Biochemist: A leucine on an aspartate-flanked loop stands out at this site. The target is an exonuclease domain-containing protein from the Patescibacteria group, possibly just one domain of it, and the design is a 63-residue minibinder.

Target: MQRNDLLVWMDLEMTSLRDVLTDKITEIAVVLTDKDLNIVAEGPDIVIQVDQALFDNIPSSARSTHDESGIEAAVAKSTVTAEQAEREILAFLKEHVTPQSAPLCGNSIHMDRHFLCIHMRSVSDYLFYRCIDVSSIKELARRWNQPLYEEAEQRKGIKPHRAKADIMKSIEELRFYRDNFFNI

Starting binder: SVYDRFLEKFREAFRTVPLANAEEAYRRLAQEVEDDPDLSDDEKRQLWQQLADIFFDFLAAHQ

A model of the two together, with the target as the first chain:
Amino acid sequence: MQRNDLLVWMDLEMTSLRDVLTDKITEIAVVLTDKDLNIVAEGPDIVIQVDQALFDNIPSSARSTHDESGIEAAVAKSTVTAEQAEREILAFLKEHVTPQSAPLCGNSIHMDRHFLCIHMRSVSDYLFYRCIDVSSIKELARRWNQPLYEEAEQRKGIKPHRAKADIMKSIEELRFYRDNFFNI
Amino acid sequence: SVYDRFLEKFREAFRTVPLANAEEAYRRLAQEVEDDPDLSDDEKRQLWQQLADIFFDFLAAHQ
Repeated sequence: MQRNDLLVWMDLEMTSLRDVLTDKITEIAVVLTDKDLNIVAEGPDIVIQVDQALFDNIPSSARSTHDESGIEAAVAKSTVTAEQAEREILAFLKEHVTPQSAPLCGNSIHMDRHFLCIHMRSVSDYLFYRCIDVSSIKELARRWNQPLYEEAEQRKGIKPHRAKADIMKSIEELRFYRDNFFNI
Repeated sequence: SVYDRFLEKFREAFRTVPLANAEEAYRRLAQEVEDDPDLSDDEKRQLWQQLADIFFDFLAAHQ
């Protein structure tokens, strides 16, 4: 049964940020929470097949991240096309989420939105147009309560740059700010 | 700074570009960022995100 009160948490890994029109999504994951940030459902985490030539031409600034995360080896093993991944993500959203009711949530999520708009349009169109960007809250905390911001960053530790793991860290980050930065 | 000059260059390009030329301008500027020897990797990633935002805002305004 679809719900209209859910938050859709996504994280995308991509070949690079240089050119949204040319670069490709290499991993996509989705997790659903309610308004209180309780996990309602864990969706697929899909590594997407990408032409090796794209990895051979990525900017040097992206290569170190990919080397550390191991995404290139995972992509090489994947048989899932971007079109198949789009269908799987959309099917999961349709199972749980009323169309155009849930905001897209994450960190620096505007870039994920750009990639979805170009490469997985049906997923982008299924979501509410507004986003919840934990990075925006982080910037307020850095300015208004720097000790709290520093504590949140220490708790977060090293990001693995892998989609579902990064989602879980973003959810925990927002829980920390809800409980310690906001008076609710 | 080189970073600030790129930001101004992005804003000026998309103030004047015809819609038909917008994709070419986006890709050219993205490549100029990559090719710049004085930008750090973090600065390049930041500029690419800002360029993408400017480009997609431009497209939305011309729909």

Structural biologist: That leucine is the target's L21. The binder's second and third helices lie against its loop, the region around P59 and S61, and the helix bearing M111 and H114. Every structure and binding outcome here is computed, not measured.

Biochemist: The first step combines E34→Q, R45→M, D53→S and F56→Y in the binder. On the target, E34 touches P59, R45 hydrogen-bonds to the S61 backbone, D53 to H114, and F56 rests on V20, H114 and I118. True or false: predicted binding weakens.

Structural biologist: True, sharply. No reliable pose emerges, so I cannot separate the four effects. We keep the starting design.

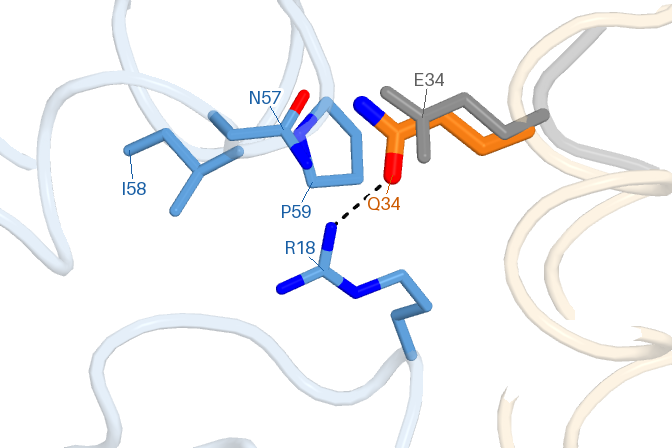
E34→Q near target R18 and P59, with the old side chain gray, the new one orange and target residues blue. Throughout, dashed lines are the polar contacts of just the one model drawn; the discussion ignores those that don't recur across predictions.

Biochemist: Next are R27→K and R45→E. R27 forms a salt bridge with target D19, touches L21 and hydrogen-bonds to T22, while R45 holds the S61 backbone. Predict the consequence.

Structural biologist: Probably stronger engagement, and this becomes the running best. K27 only leans on target D19 and L21, while E45 touches and hydrogen-bonds to S61. A carboxylate may suit that serine, but either mutation could be responsible.

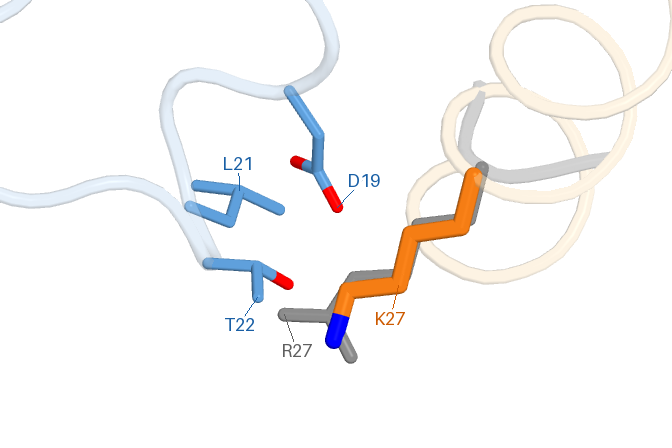
R27→K beside target D19, L21 and T22.

Biochemist: Assume W48→Q and Q49→Y. W48 covers target L17, R18 and P59, and Q49 meets L17 and M111. Is binding predicted to drop?

Structural biologist: Yes, steeply. Y49 additionally reaches target S108 and H110, but Q48 leaves P59, and the binder's E34 loses its salt bridge to R18. Giving up a broad aromatic face may be the cost.

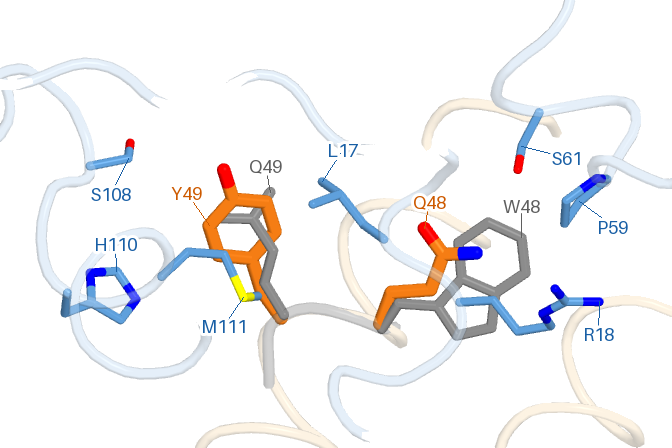
Q49→Y and W48→Q near target L17, R18, P59 and M111.

Biochemist: What about E34→A with Q49→N? E34 pairs with target R18 and touches P59, and Q49 lies against L17 and M111. Improvement or regression?

Structural biologist: A predicted regression. A34 keeps only target P59. N49 gains a hydrogen bond to H110 but leaves L17, and the binder's E45 releases S61. New hydrogen bonds, including one from binder Q31 to R18, apparently do not cover the losses.

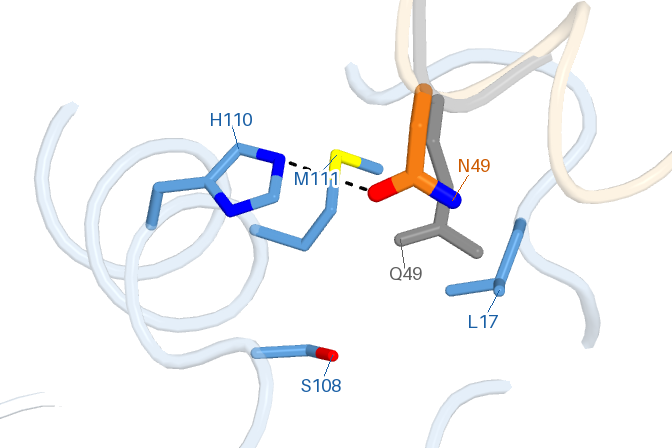
Q49→N among target L17, S108, H110 and M111.

Biochemist: Now A52→V and F56→W. A52 touches target M111, and F56 meets V20, H114 and I118. True or false: the pair weakens modelled binding.

Structural biologist: True, by a wide margin. V52 adds target V20 and H114, while W56 leaves V20, reaches C117 and hydrogen-bonds to H114. The indole may be too bulky here, though the contacts alone don't explain the drop.

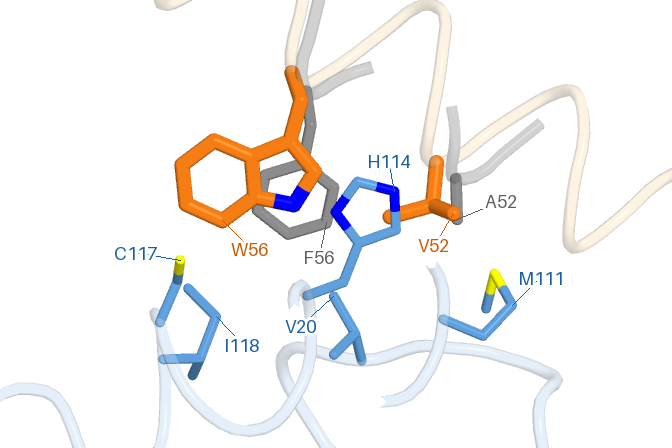
F56→W and A52→V against target V20, M111, H114, C117 and I118.

Biochemist: Take K27→E, E34→L, D41→N and E45→Y. K27 touches target D19 and L21, E34 meets R18 and P59, and D41 and E45 both contact S61. What happens to engagement?

Structural biologist: It is probably far weaker, with no dependable placement of the binder. An acid facing target D19 and the loss of one facing R18 are plausible liabilities, neither tested alone.

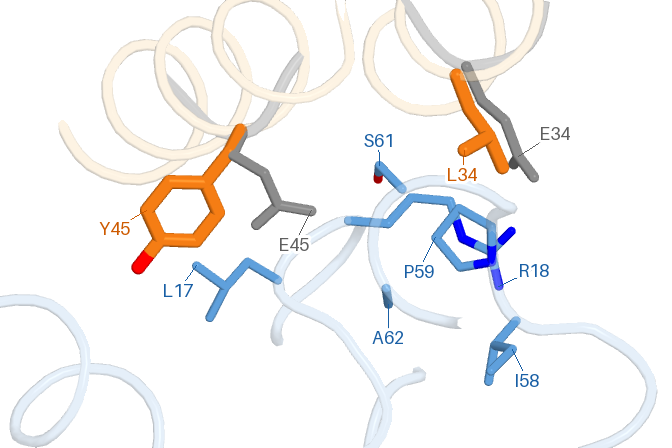
E45→Y and E34→L overlaid on the earlier pose, near target R18, P59 and S61.

Biochemist: Suppose K27→Y, D41→H, W48→Q and A52→Y. On the target, K27 meets D19 and L21, D41 meets S61, W48 spans L17, R18 and P59, and A52 touches M111. Does predicted binding fall?

Structural biologist: Yes, heavily, and the pose is uncertain. Tyrosine may crowd the space that alanine occupied, and the ring at 48 is gone again.

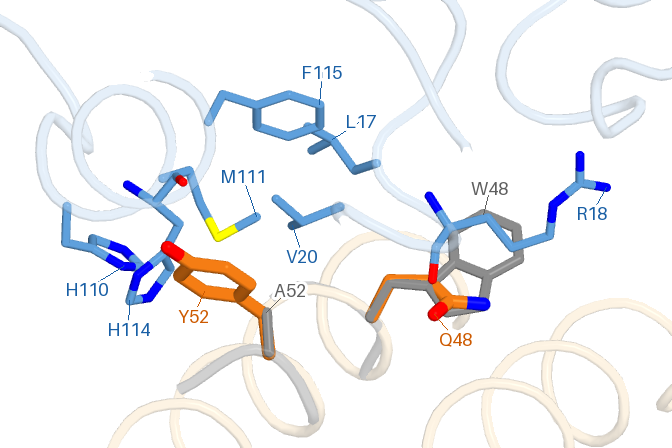
W48→Q and A52→Y overlaid on the earlier pose, near target L17, R18 and M111.

Biochemist: Then A30→I alone, where the second helix touches target R18. How does it compare with the running best?

Structural biologist: It is a predicted improvement, and we carry it forward. I30 contacts both R18 and D19 of the target, and the binder's K27 forms a salt bridge with D19, although some packing on S61 and L17 goes. The larger hydrophobic side chain probably fills space against the loop, since even charged residues offer carbon atoms to rest on.

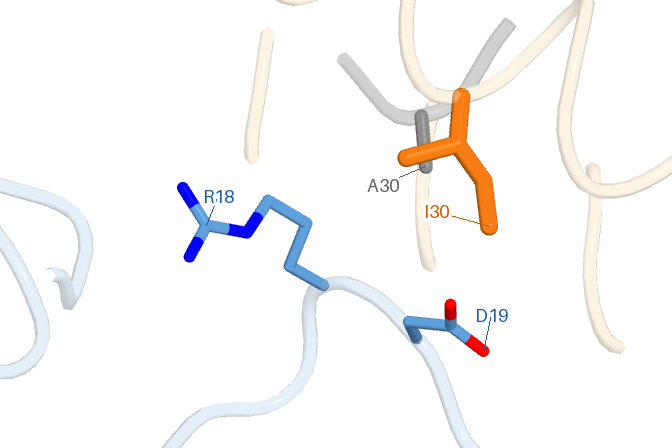
A30→I against target R18 and D19.

Biochemist: K27→N changes the lysine that pairs with target D19 and touches L21. True or false: the prediction is for weaker binding.

Structural biologist: True, much weaker, with no trustworthy complex. Asparagine is shorter and uncharged, but without a pose I cannot say whether either property is the cause.

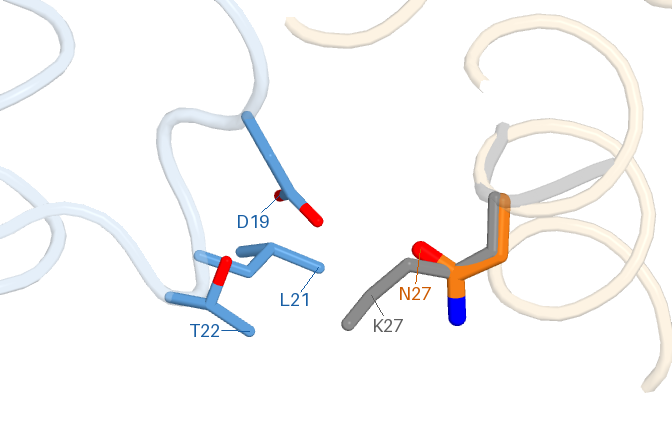
K27→N overlaid on the earlier pose, beside target D19, L21 and T22.

Biochemist: E23→S and F55→L alter two residues that both lie against target L21. What do you predict?

Structural biologist: Probably much weaker engagement. S23 only grazes L21, L55 makes no consistent contact with the target, and the binder's K27 loses packing on D19. The smaller side chains seem to leave the leucine poorly enclosed.

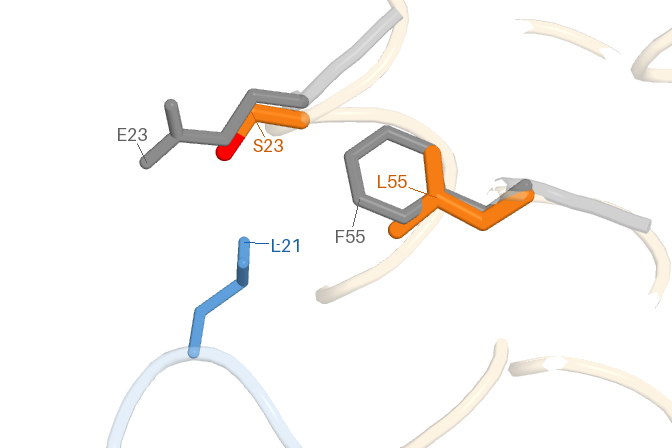
F55→L and E23→S around target L21.

Biochemist: Assume E34→D, W48→Y, A52→I and F56→M. On the target, E34 pairs with R18, W48 covers R18 and P59, A52 touches M111, and F56 meets V20, H114 and I118. Is a drop expected?

Structural biologist: No, binding is predicted to rise, making this the running best. D34 keeps the salt bridge and Y48 keeps both partners. I52 spans target V20, M111 and H114, M56 holds H114 and I118, and the binder's Y26 and F55 now pack against V20. Flexible methionine may make room for isoleucine, but no mutation earns individual credit.

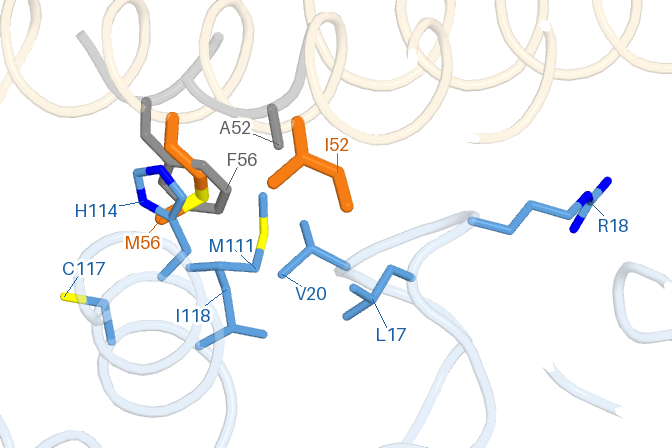
A52→I and F56→M near target V20, M111, H114 and I118.

Biochemist: E45→F replaces a residue that touches target P59 and hydrogen-bonds to S61. Is that an improvement or a regression?

Structural biologist: Neither, it is predicted to perform on par, so E45 stays. F45 contacts target L17 instead, and that hydrophobic packing may offset the lost contacts.

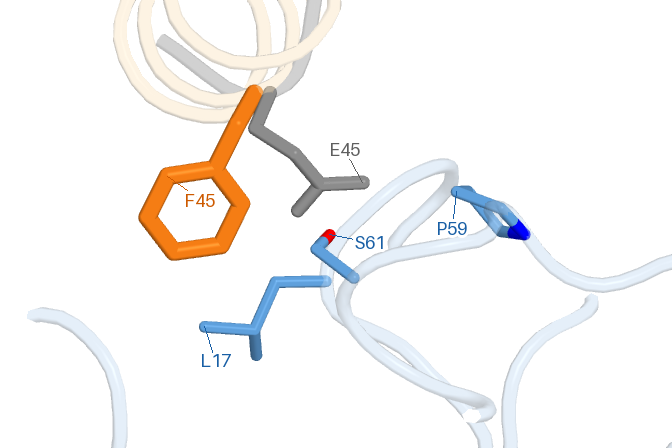
E45→F near target L17, P59 and S61.

Biochemist: Consider I30→N, Q49→R, I52→F and D53→E. On the target, I30 meets R18 and D19, Q49 meets L17 and M111, I52 spans V20, M111 and H114, and D53 hydrogen-bonds to H110 and H114. True or false: computed binding suffers.

Structural biologist: True, severely, and no convincing pose remains. Position 30 turns polar while three neighboring side chains grow, so lost packing and crowding are both possible.

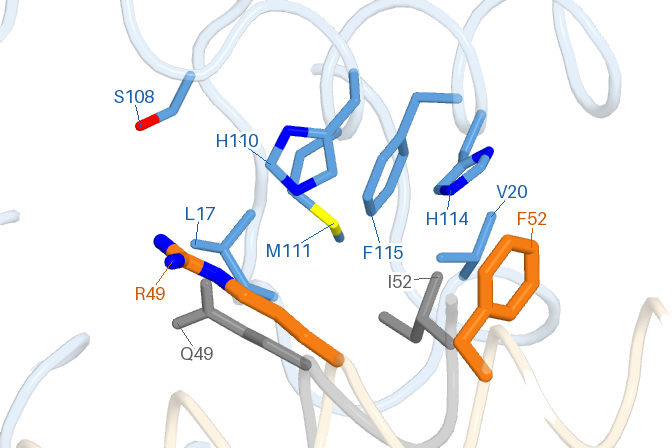
I52→F and Q49→R near target L17, V20, M111 and H114.

Biochemist: K27→S changes a lysine now contacting target D19, L21 and T22. What follows for engagement?

Structural biologist: Probably no real change, and we retain K27. S27 has no lasting target contact, and the binder's Y48 leaves P59, but its Y26 gains a hydrogen bond to D19. So the salt bridge looks dispensable here. The contacts don't explain why asparagine fared so differently, though that was in an earlier background.

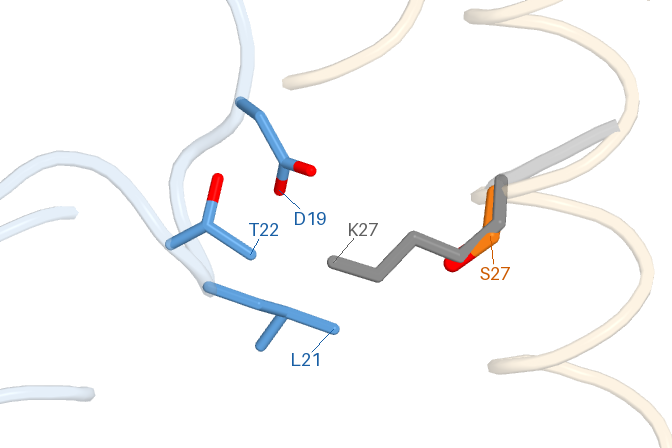
K27→S beside target D19, L21 and T22.

Biochemist: Suppose E23→L, on its own, where the glutamate rests against target L21. Is binding predicted to drop?

Structural biologist: Yes, it is. L23 hardly reaches L21, and the binder's K27 loses its packing on D19 and L21, although Y26 hydrogen-bonds to D19. Glutamate's longer reach may matter more than leucine's hydrophobicity.

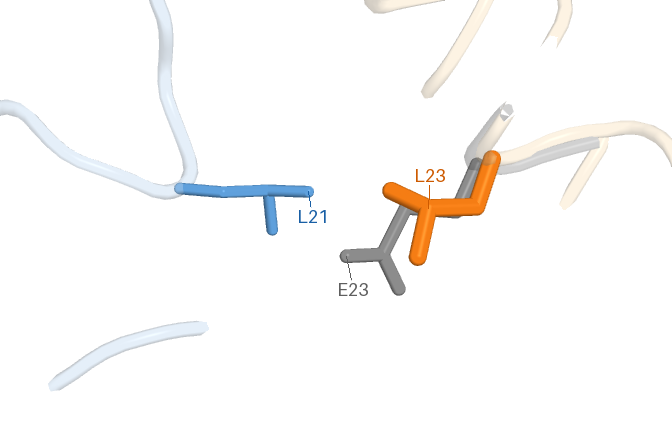
E23→L next to target L21.

Biochemist: And E23→F with I52→L? E23 touches target L21, and I52 sits on V20, M111 and H114. Better or worse than the running best?

Structural biologist: A large predicted regression, without a credible pose. Leucine branches differently from isoleucine and may fit less well, but the mutation at 23 could also account for it.

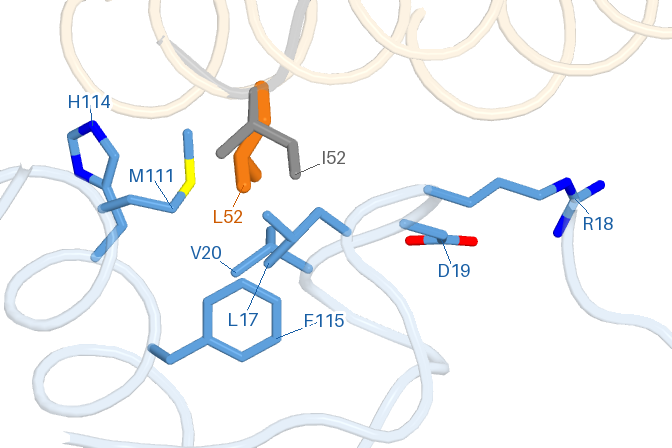
I52→L overlaid on the earlier pose, near target V20, M111 and H114.

Biochemist: Y48→I and D53→Y change the ring over target R18 and P59 and the acid bonded to H110 and H114. True or false: the modelled binder is weaker.

Structural biologist: True, far weaker, and its position cannot be pinned down. Losing either the flat ring or the histidines' compact partner could explain that.

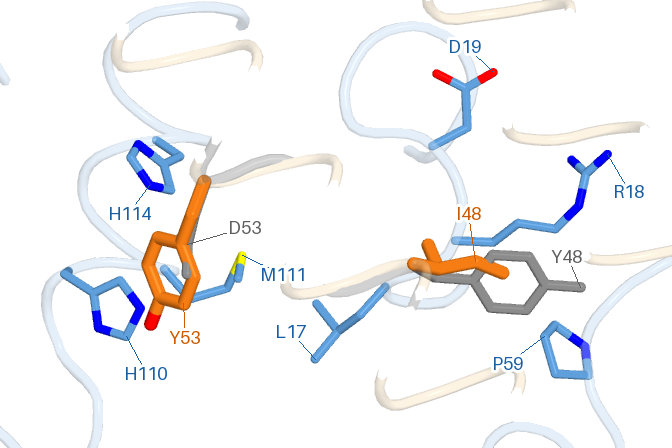
D53→Y and Y48→I overlaid on the earlier pose, near target R18, P59, H110 and H114.

Biochemist: Which design is best overall?

Structural biologist: The one carrying R27→K, A30→I, E34→D, R45→E, W48→Y, A52→I and F56→M. It is predicted to bind far better than the start, with a confidently modelled interface.

Final binder: SVYDRFLEKFREAFRTVPLANAEEAYKRLIQEVDDDPDLSDDEKEQLYQQLIDIFMDFLAAHQ

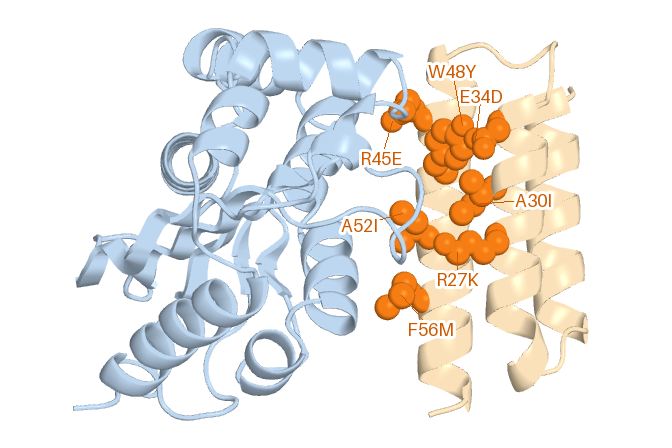
The whole final complex, with the target pale blue, the binder pale orange and side chains that differ from the start as orange spheres.

Biochemist: So what does this target want from a binder?

Structural biologist: The predictions favor close packing along the target's loop from L17 to L21, supplied by the binder's E23, Y26, I30 and F55. I30 is the one gain shown in isolation. They also favor an acid at 34 facing target R18, an aromatic at 48 over R18 and P59, and I52 with M56 against the patch formed by V20, M111, H114 and I118. The best design keeps Q49 by target M111 and D53 by the two histidines. Position 45 accepts glutamate or phenylalanine, and 27 accepts lysine or serine.

The predictions argue against asparagine at 27 and leucine at 23. They also discourage removing the ring at 48 or 55, neutralizing 34, replacing D53, and placing an aromatic at 52 or tryptophan at 56, though those warnings rest on combined mutations.